# Shaping a nanobody against FliW

The starting design is a nanobody that rests its three CDR loops on the flagellar assembly factor FliW from a Lachnospiraceae bacterium. All structures and binding effects here are computed rather than measured, and may be mistaken.

Target: MKITSRVFGKVEISDDRVITFPNGIVGFPQLKKFALLYDEEKGRETIQWLQSCDEESFAMPVLDPLFVKNDYCPVVDAAILEDVQLREMDDALVLVTVTVPKTLEEMTVNLKGPLIINVEKRKGCQVILEEESYPVKFKIYDILKKNRQKEKV

Starting binder: EVQLVESGGRLVRTGGSLRLSCAASGYTYIEIAAGWFRQAPGKEREVVAAIRGNIGLTWYADSVKGRFTISRDNAKNTVYLQMNSLKPEDTAVYYCARKYRNPRTRDPYSSKYYWGQGTQVTVSS

Predicted structure:
């Protein structure tokens, strides 16, 4: 399919790259089809974009939480994961949404509401963790700044 | 490149216990899953147990539920299979498998299996 992404302009998304979120995402239950977009030349960039296929103007920045919290290990109920049909060795890609305000120093990720994506089945869900161990607003600016300094070395 | 080394396979009596180990070297950043497979003579390789450390989920074949336990030691980059109440039908070569996001691409849909050489488990009557 062809869409006009607010982030990437005109892009073509093959049908086999579409990820279905049967229950949508929190706050947007009606948006069920997404594609994960990233700049292949800057593929080491930590931020990717979850682009809606239902609403072209909607895309959420996401990242792998291990880049900002290397011990992140959410425990999820296996019954919740049946909606994404996760099998024994299926790839369970874990992403968290990024909130990017005008003041970049206040950038956060939602560690309490990870997205779980079955890469093989192209199905995803957002899980809200019941434990108090992970915050909804986890500040990442200073962490990303330190990580960029380490890459220079 | 990731290299996997299994150890711990040997001859044991029916009802005995054994622990297999799978140590990884050359580890890349993103490990998706780890598992144990087995292949008996004349049969196809089958998955026995798997673990996803990033979401706290384990899986077991029906034939081993309640008897086998998969676990990880992240500090040693090692995956274990504890096998209890062993039966002669558990006799097989056991292979460690680990699945990593493909290190040559940043494509989130790309993954690669790495396999060990196998370790023989023999359960005698």
């Amino acid at each position: 399919m062809k869409i006009t992404s607010r982030v990437f302009g005109k892009v073509e998304i093959s049908d086999d790259r579409v990820i279905t979120f049967p229950n949508g995402i929190v706050g947007f239950p009606q948006l069920k089809k997404f594609a994960l977009l990233y700049d292949e030349e800057k593929g080491r960039e930590t931020i990717q974009w979850l682009q809606s296929c239902d609403e072209e103007s909607f895309a959420m920045p996401v990242l792998d939480p291990l880049f900002v919290k290397n011990d992140y290990c959410p425990v999820v109920d296996a019954a919740i994961l049946e909606d994404v049909q996760l099998r024994e060795m299926d790839d369970a890609l874990v992403l968290v949404t990024v909130t990017v305000p005008k003041t970049l120093e206040e950038m956060t990720v939602n560690l309490k509401g990870p997205l779980i994506i079955n890469v093989e089945k192209r199905k995803g869900c957002q899980v809200i963790l019941e434990e108090e161990s992970y915050p909804v607003k986890f500040k990442i600016y200073d962490i990303l700044k330190k990580n960029r300094q380490k890459e220079k070395v | 490149e990731v290299q996997l080394v299994e150890s711990g396979g040997r001859l044991v009596r029916t009802g005995g216990s054994l622990r297999l180990s799978c140590a990884a070297s050359g580890y890349t950043y993103i490990e998706i899953a780890a598992g144990w497979f087995r292949q008996a003579p004349g049969k196809e390789r089958e998955v026995v147990a798997a673990i996803r450390g990033n979401i706290g989920l384990t899986w077991y074949a029906d034939s081993v539920k309640g008897r086998f336990t998969i676990s990880r030691d992240n500090a040693k980059n090692t995956v274990y299979l504890q096998m209890n109440s062993l039966k002669p039908e558990d006799t097989a070569v056991y292979y460690c498998a680990r699945k990593y996001r493909n290190p040559r691409t940043r494509d989130p849909y790309s993954s690669k299996y790495y396999w060990g050489q196998g370790t023989q488990v023999t359960v005698s009557s």

Numbering runs sequentially along each chain, not by an antibody scheme. CDR1 and CDR2 gather around target residues Leu86 to Val94, an acidic loop and the strand after it. CDR3 reaches across to the target's Arg17, Leu36, Tyr38 and Val119. Mutations are always in the binder.

## Round 1

Problem: What comes of changing asparagine 54 to serine, glycine 56 to alanine and tyrosine 109 to phenylalanine?

Solution: The design scores above the start and becomes the current lead. Ser54 keeps the hydrogen bond to target Ala92, while Ala56 gains a backbone bond to target Pro74 and touches Val75. Phe109 trades a hydrogen bond to target Arg17 for contact with Ile19. Added nonpolar contact may explain the shared gain.

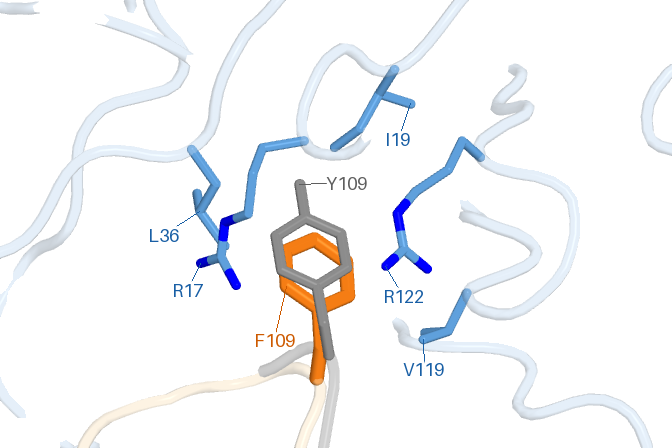
Tyrosine 109 (gray) to phenylalanine (orange), with target residues including Arg17, Ile19 and Val119 in blue. Only one of the repeated predictions is pictured each time, with dashes for its possible hydrogen bonds; the discussion ignores those that don't recur across predictions.

## Round 2

Problem: How does alanine 33 to arginine fare?

Solution: It is predicted to be harmless but no improvement, so the current lead stays. Arg33 bonds to the backbone of target Met89 and forms a salt bridge with Asp91. However, binder Val47 and Ala50 leave target Glu88, which may offset those gains.

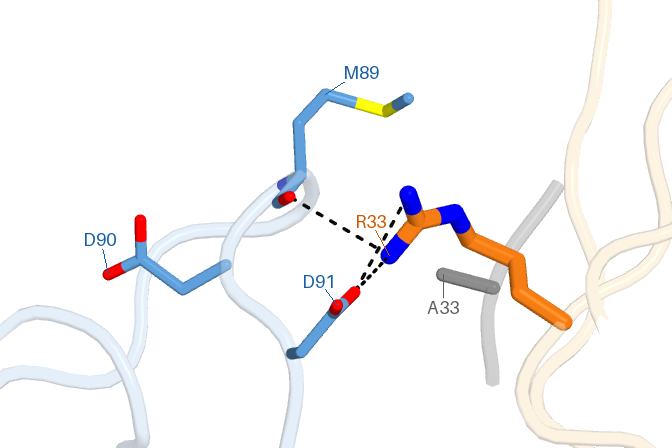
Alanine 33 to arginine, beside target Met89, Asp90 and Asp91.

## Round 3

Problem: What does arginine 101 to tryptophan do?

Solution: The mutation is predicted to be helpful and is kept. A salt bridge to target Asp91 gives way to packing against Leu36, Leu93 and Val119. The pose shifts, bringing binder Ile30 onto target Asp64 and Leu93. Covering this hydrophobic patch with a broad ring appears to be worth more than the charge pair.

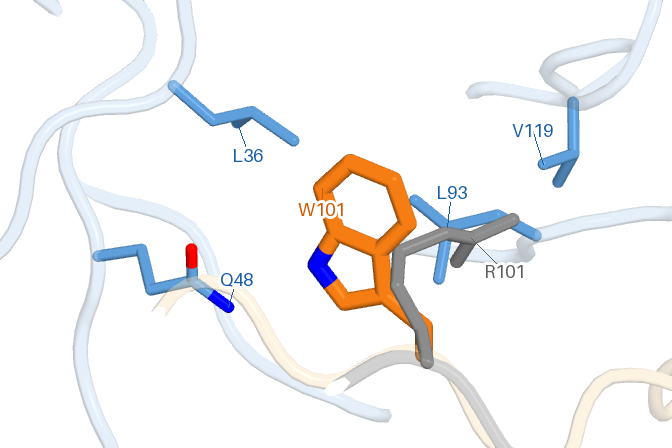
Arginine 101 to tryptophan near target Leu36, Leu93 and Val119, with the old binder laid onto the new pose.

## Round 4

Problem: What follows from isoleucine 30 to threonine, glycine 53 to alanine and arginine 104 to leucine?

Solution: The variant scores far below the current lead and is dropped. Beforehand, Ile30 lies against target Asp64 and Leu93, Gly53 grazes target Ala92, and Arg104 meets target Tyr38 and Gly43. The variant cannot be placed reliably, so contacts cannot explain the fall.

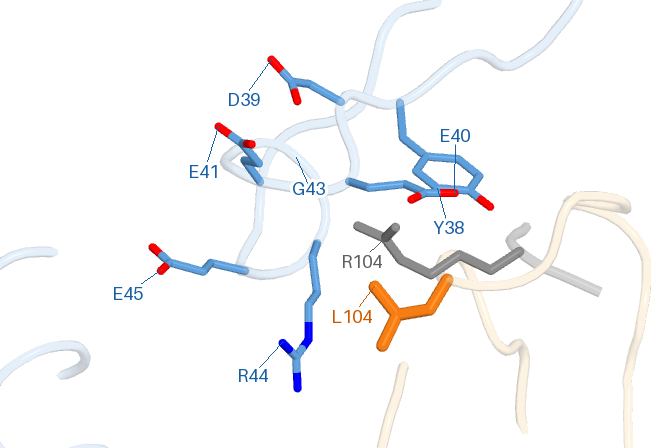
Arginine 104 to leucine, near target Tyr38, Gly43 and Glu45.

## Round 5

Problem: How do glycine 26 to asparagine, isoleucine 32 to leucine and arginine 104 to lysine perform?

Solution: Together they are predicted to be harmful and are not kept. Position 26 stays clear of FliW, and Leu32 loses target Ala92. Lys104 exchanges a hydrogen bond to target Gly43 for a salt bridge with Glu45, while binder Pro103 leaves target Tyr38. The new charge pair may not repay these losses.

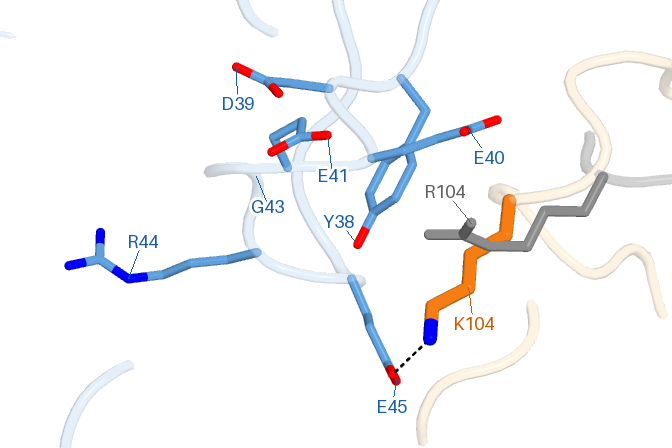
Arginine 104 to lysine, near target Tyr38, Gly43 and Glu45.

## Round 6

Problem: What about isoleucine 30 to threonine, lysine 99 to arginine, tryptophan 101 to leucine and arginine 104 to leucine?

Solution: This set scores below the current lead, which stands. Thr30 gains a hydrogen bond to target Asp64, and Arg99 a salt bridge to target Glu120. But Leu101 holds only Leu93 of the target's hydrophobic patch, and Leu104 loses target Gly43. Thinner CDR3 packing is a plausible cause.

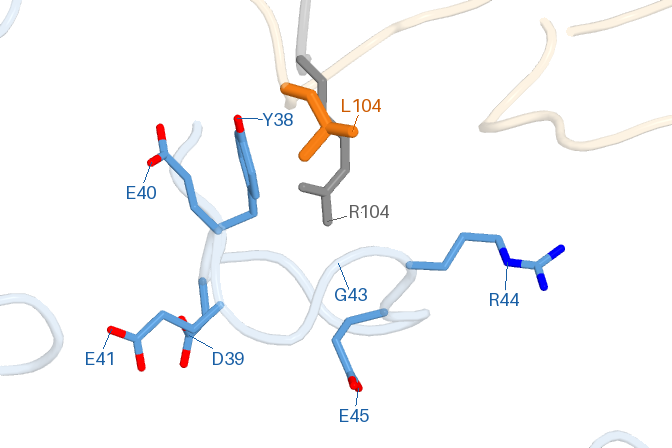
Arginine 104 to leucine, alongside target Tyr38, Gly43 and Arg44.

## Round 7

Problem: What results from arginine 52 to leucine, tryptophan 101 to leucine and arginine 104 to leucine?

Solution: Predicted to be very harmful, the set is discarded. Leu52 touches target Asp90, but its side chain cannot make arginine's hydrogen bonds to the Arg87 and Glu88 backbone. Leu101 has no stable contact, and Leu104 only brushes target Arg44. CDR2 and CDR3 seem to loosen together.

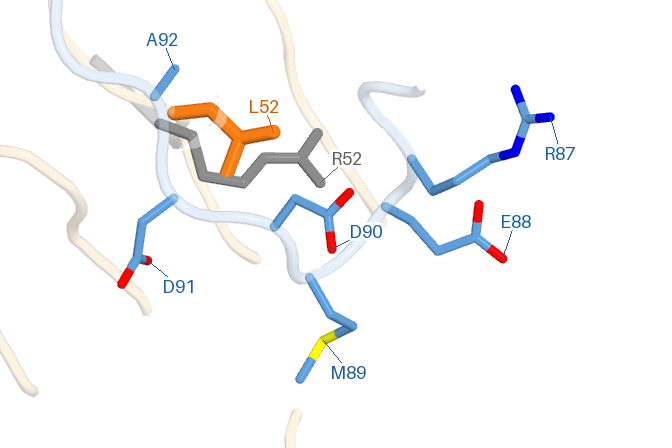
Arginine 52 to leucine, beside target residues Arg87 to Ala92.

## Round 8

Problem: Where do glycine 26 to tryptophan, threonine 28 to glutamate, leucine 57 to tyrosine and arginine 104 to valine leave the design?

Solution: It scores far below the current lead and is set aside. Trp26 grazes target Arg44, Glu28 pairs with it, and Tyr57 bonds to the target backbone at Arg87 and Glu88. Val104 gives up arginine's packing on target Tyr38 and its bond to Gly43. These mixed changes do not explain so large a drop.

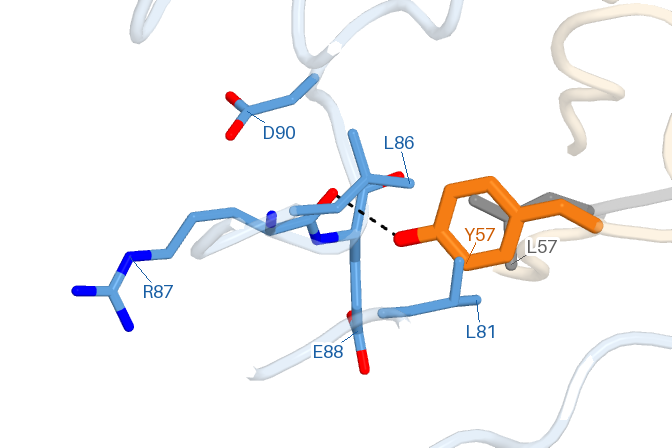
Leucine 57 to tyrosine, near target Leu81, Leu86, Arg87 and Glu88.

## Round 9

Problem: What happens with alanine 33 to tyrosine, glycine 53 to tryptophan, isoleucine 55 to leucine and alanine 56 to leucine?

Solution: The combination is predicted to be strongly harmful and is dropped. In the current lead, Ile55 nestles against target Val76, Val94 and Ile116, while the other three positions skim the surface. Added bulk might crowd the interface, but no dependable pose emerges to confirm this.

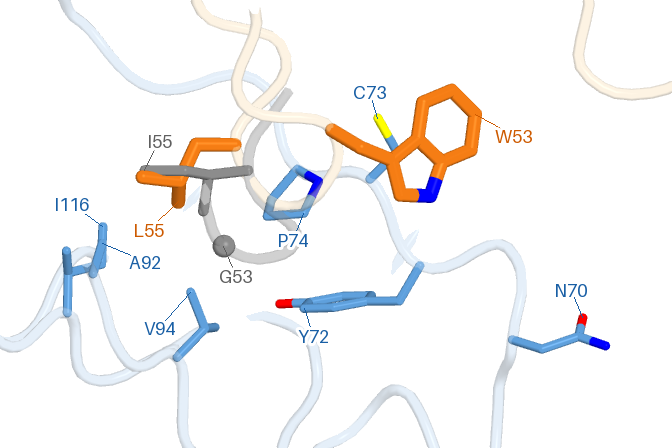
Isoleucine 55 to leucine and glycine 53 to tryptophan, near target Pro74, Ala92, Val94 and Ile116.

## Round 10

Problem: How do tyrosine 27 to asparagine, isoleucine 32 to methionine, arginine 52 to lysine and phenylalanine 109 to tryptophan fare?

Solution: They score about level with the current lead and are not adopted. Asn27 stays off the interface, and Met32 retains target Ala92 and Val119. Lys52 still bonds to the acidic loop's backbone, and Trp109 keeps target Arg17, Val119 and Arg122 but loses Ile19. Similar chemistry probably preserves similar roles.

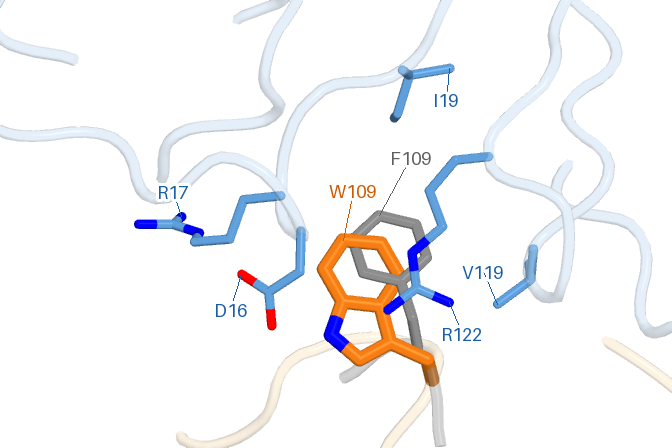
Phenylalanine 109 to tryptophan, among target Arg17, Ile19, Val119 and Arg122.

## Round 11

Problem: What is the effect of serine 54 to phenylalanine, arginine 104 to tyrosine, aspartate 107 to glutamate and phenylalanine 109 to tyrosine?

Solution: The result scores far below the current lead and is discarded. Phe54 adds target Pro65 and Val94, and Tyr104 spreads over target Gly43 to Glu45. Yet Glu107 finds no lasting partner, Tyr109 keeps only target Ile19, and binder Ile32 leaves target Val119. Losses around Val119 may outweigh the gains.

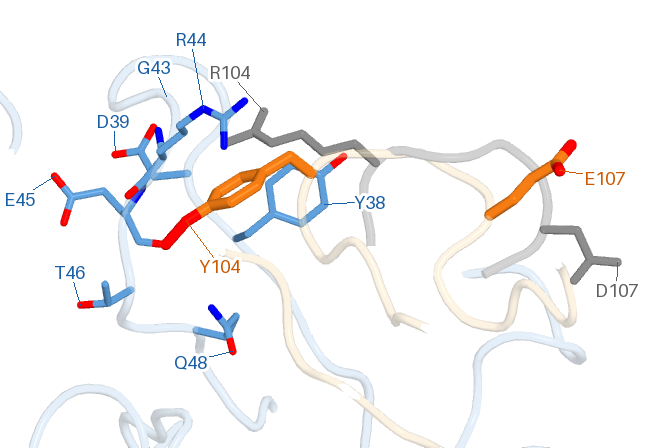
Arginine 104 to tyrosine and aspartate 107 to glutamate, with target Tyr38, Arg44 and Glu45.

## Round 12

Problem: What do isoleucine 30 to tyrosine, isoleucine 32 to histidine and isoleucine 55 to phenylalanine bring?

Solution: They are predicted to be very harmful, so the current lead remains. The isoleucines cover nonpolar target residues including Leu93, Val94 and Ile116. Rigid rings may fit poorly there, though the variant's placement is too uncertain to tell.

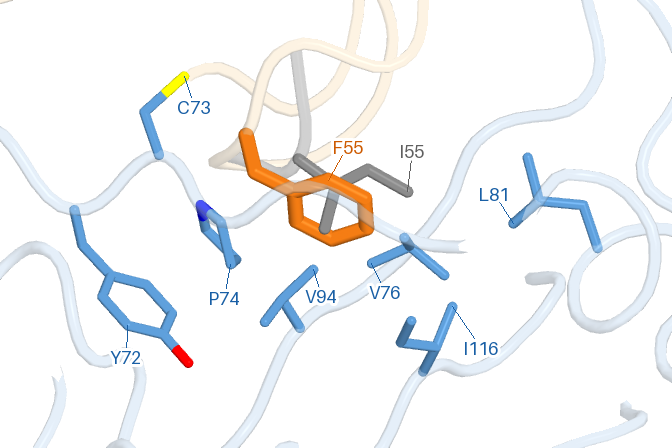
Isoleucine 55 to phenylalanine, near target Val76, Val94 and Ile116.

## Round 13

Problem: What follows from isoleucine 32 to leucine, alanine 33 to arginine, arginine 52 to serine and lysine 99 to arginine?

Solution: The set scores above the current lead and replaces it. Arg33 and Arg99 both form salt bridges with target Asp91, and Arg33 also bonds to the backbone of target Met89. Leu32 loses target Ala92, and Ser52 gives up the bonds to target Arg87 and Glu88. Positive charge thus moves along the acidic loop. Since Arg33 alone is neutral in round 2, any benefit from it probably depends on its surroundings.

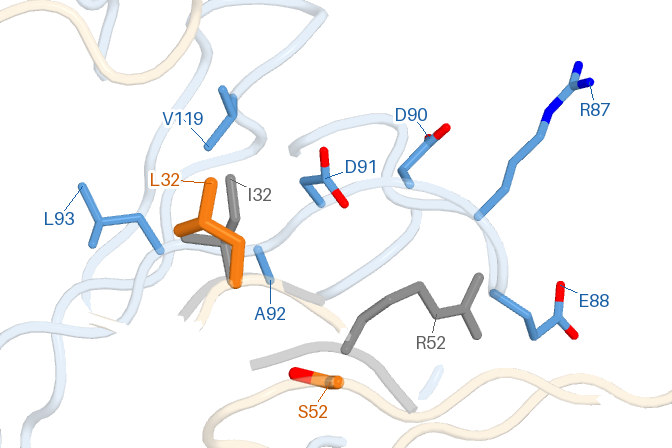
Isoleucine 32 to leucine and arginine 52 to serine, near target Glu88, Asp91 and Leu93.

## Round 14

Problem: How about isoleucine 30 to serine, leucine 32 to isoleucine, arginine 104 to phenylalanine and arginine 106 to aspartate?

Solution: This group is predicted to be strongly harmful and is dropped. Ile32 regains target Ala92, but Ser30 loses target Leu93. Replacing the arginines removes salt bridges to target Glu45 and Glu40, suggesting that this acidic stretch prefers a positive partner.

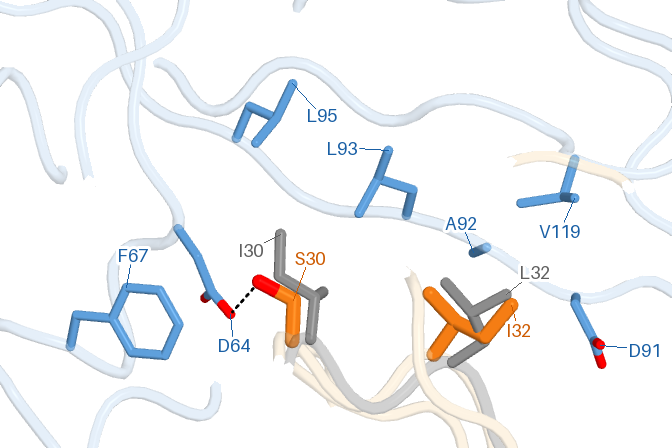
Leucine 32 to isoleucine and isoleucine 30 to serine, near target Asp64, Ala92 and Leu93.

## Round 15

Problem: What comes of glycine 53 to alanine and serine 111 to valine?

Solution: The pair scores above the current lead and is kept. Ala53 grazes target Leu66 as glycine does, Val111 comes lightly against target Asp91 and Val119, and binder Leu32 loses target Val119. These small contact changes leave the gain unexplained.

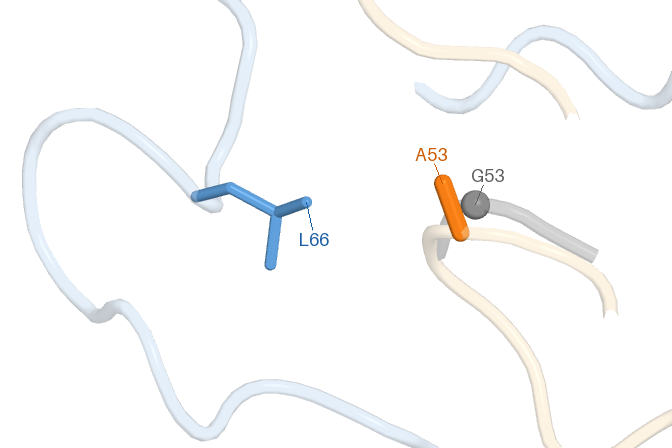
Glycine 53 to alanine, beside target Leu66.

## What FliW wants from a binder

The best design carries the mutations of rounds 1, 3, 13 and 15. It scores far above the start, with a confidently predicted interface.

Final binder: EVQLVESGGRLVRTGGSLRLSCAASGYTYIELRAGWFRQAPGKEREVVAAISASIALTWYADSVKGRFTISRDNAKNTVYLQMNSLKPEDTAVYYCARRYWNPRTRDPFSVKYYWGQGTQVTVSS

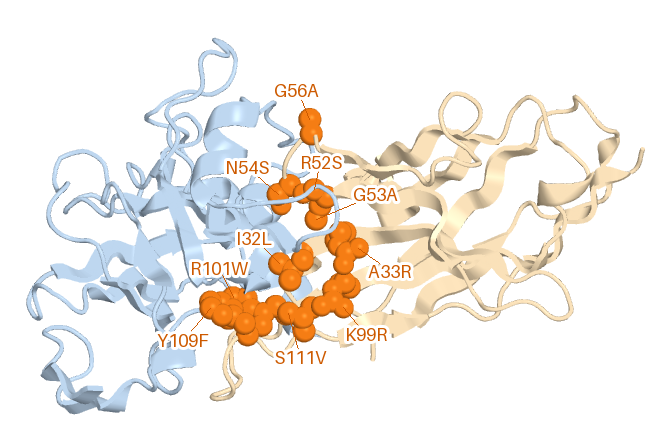
The final complex, with the target pale blue, the binder pale orange and side chains that differ from the start as orange spheres.

The predictions favor a large aromatic at binder position 101, over target Leu36 and Leu93; tryptophan there is the only gain traced to a single mutation. In combination, they favor aliphatic side chains at 30 and 32 against target Leu93, isoleucine at 55 against target Pro74 and Val76, and phenylalanine at 109 against target Ile19 and Val119. They also favor arginines at 33 and 99 facing target Asp91, and small residues at 53, 54 and 56.

The predictions argue against shrinking binder Trp101, crowding the tip of CDR2, or putting polar or aromatic residues at 30. Every set that replaces binder Arg104, which lies against target Tyr38 and Glu45, scores below the lead it comes from, although that change is never tested alone.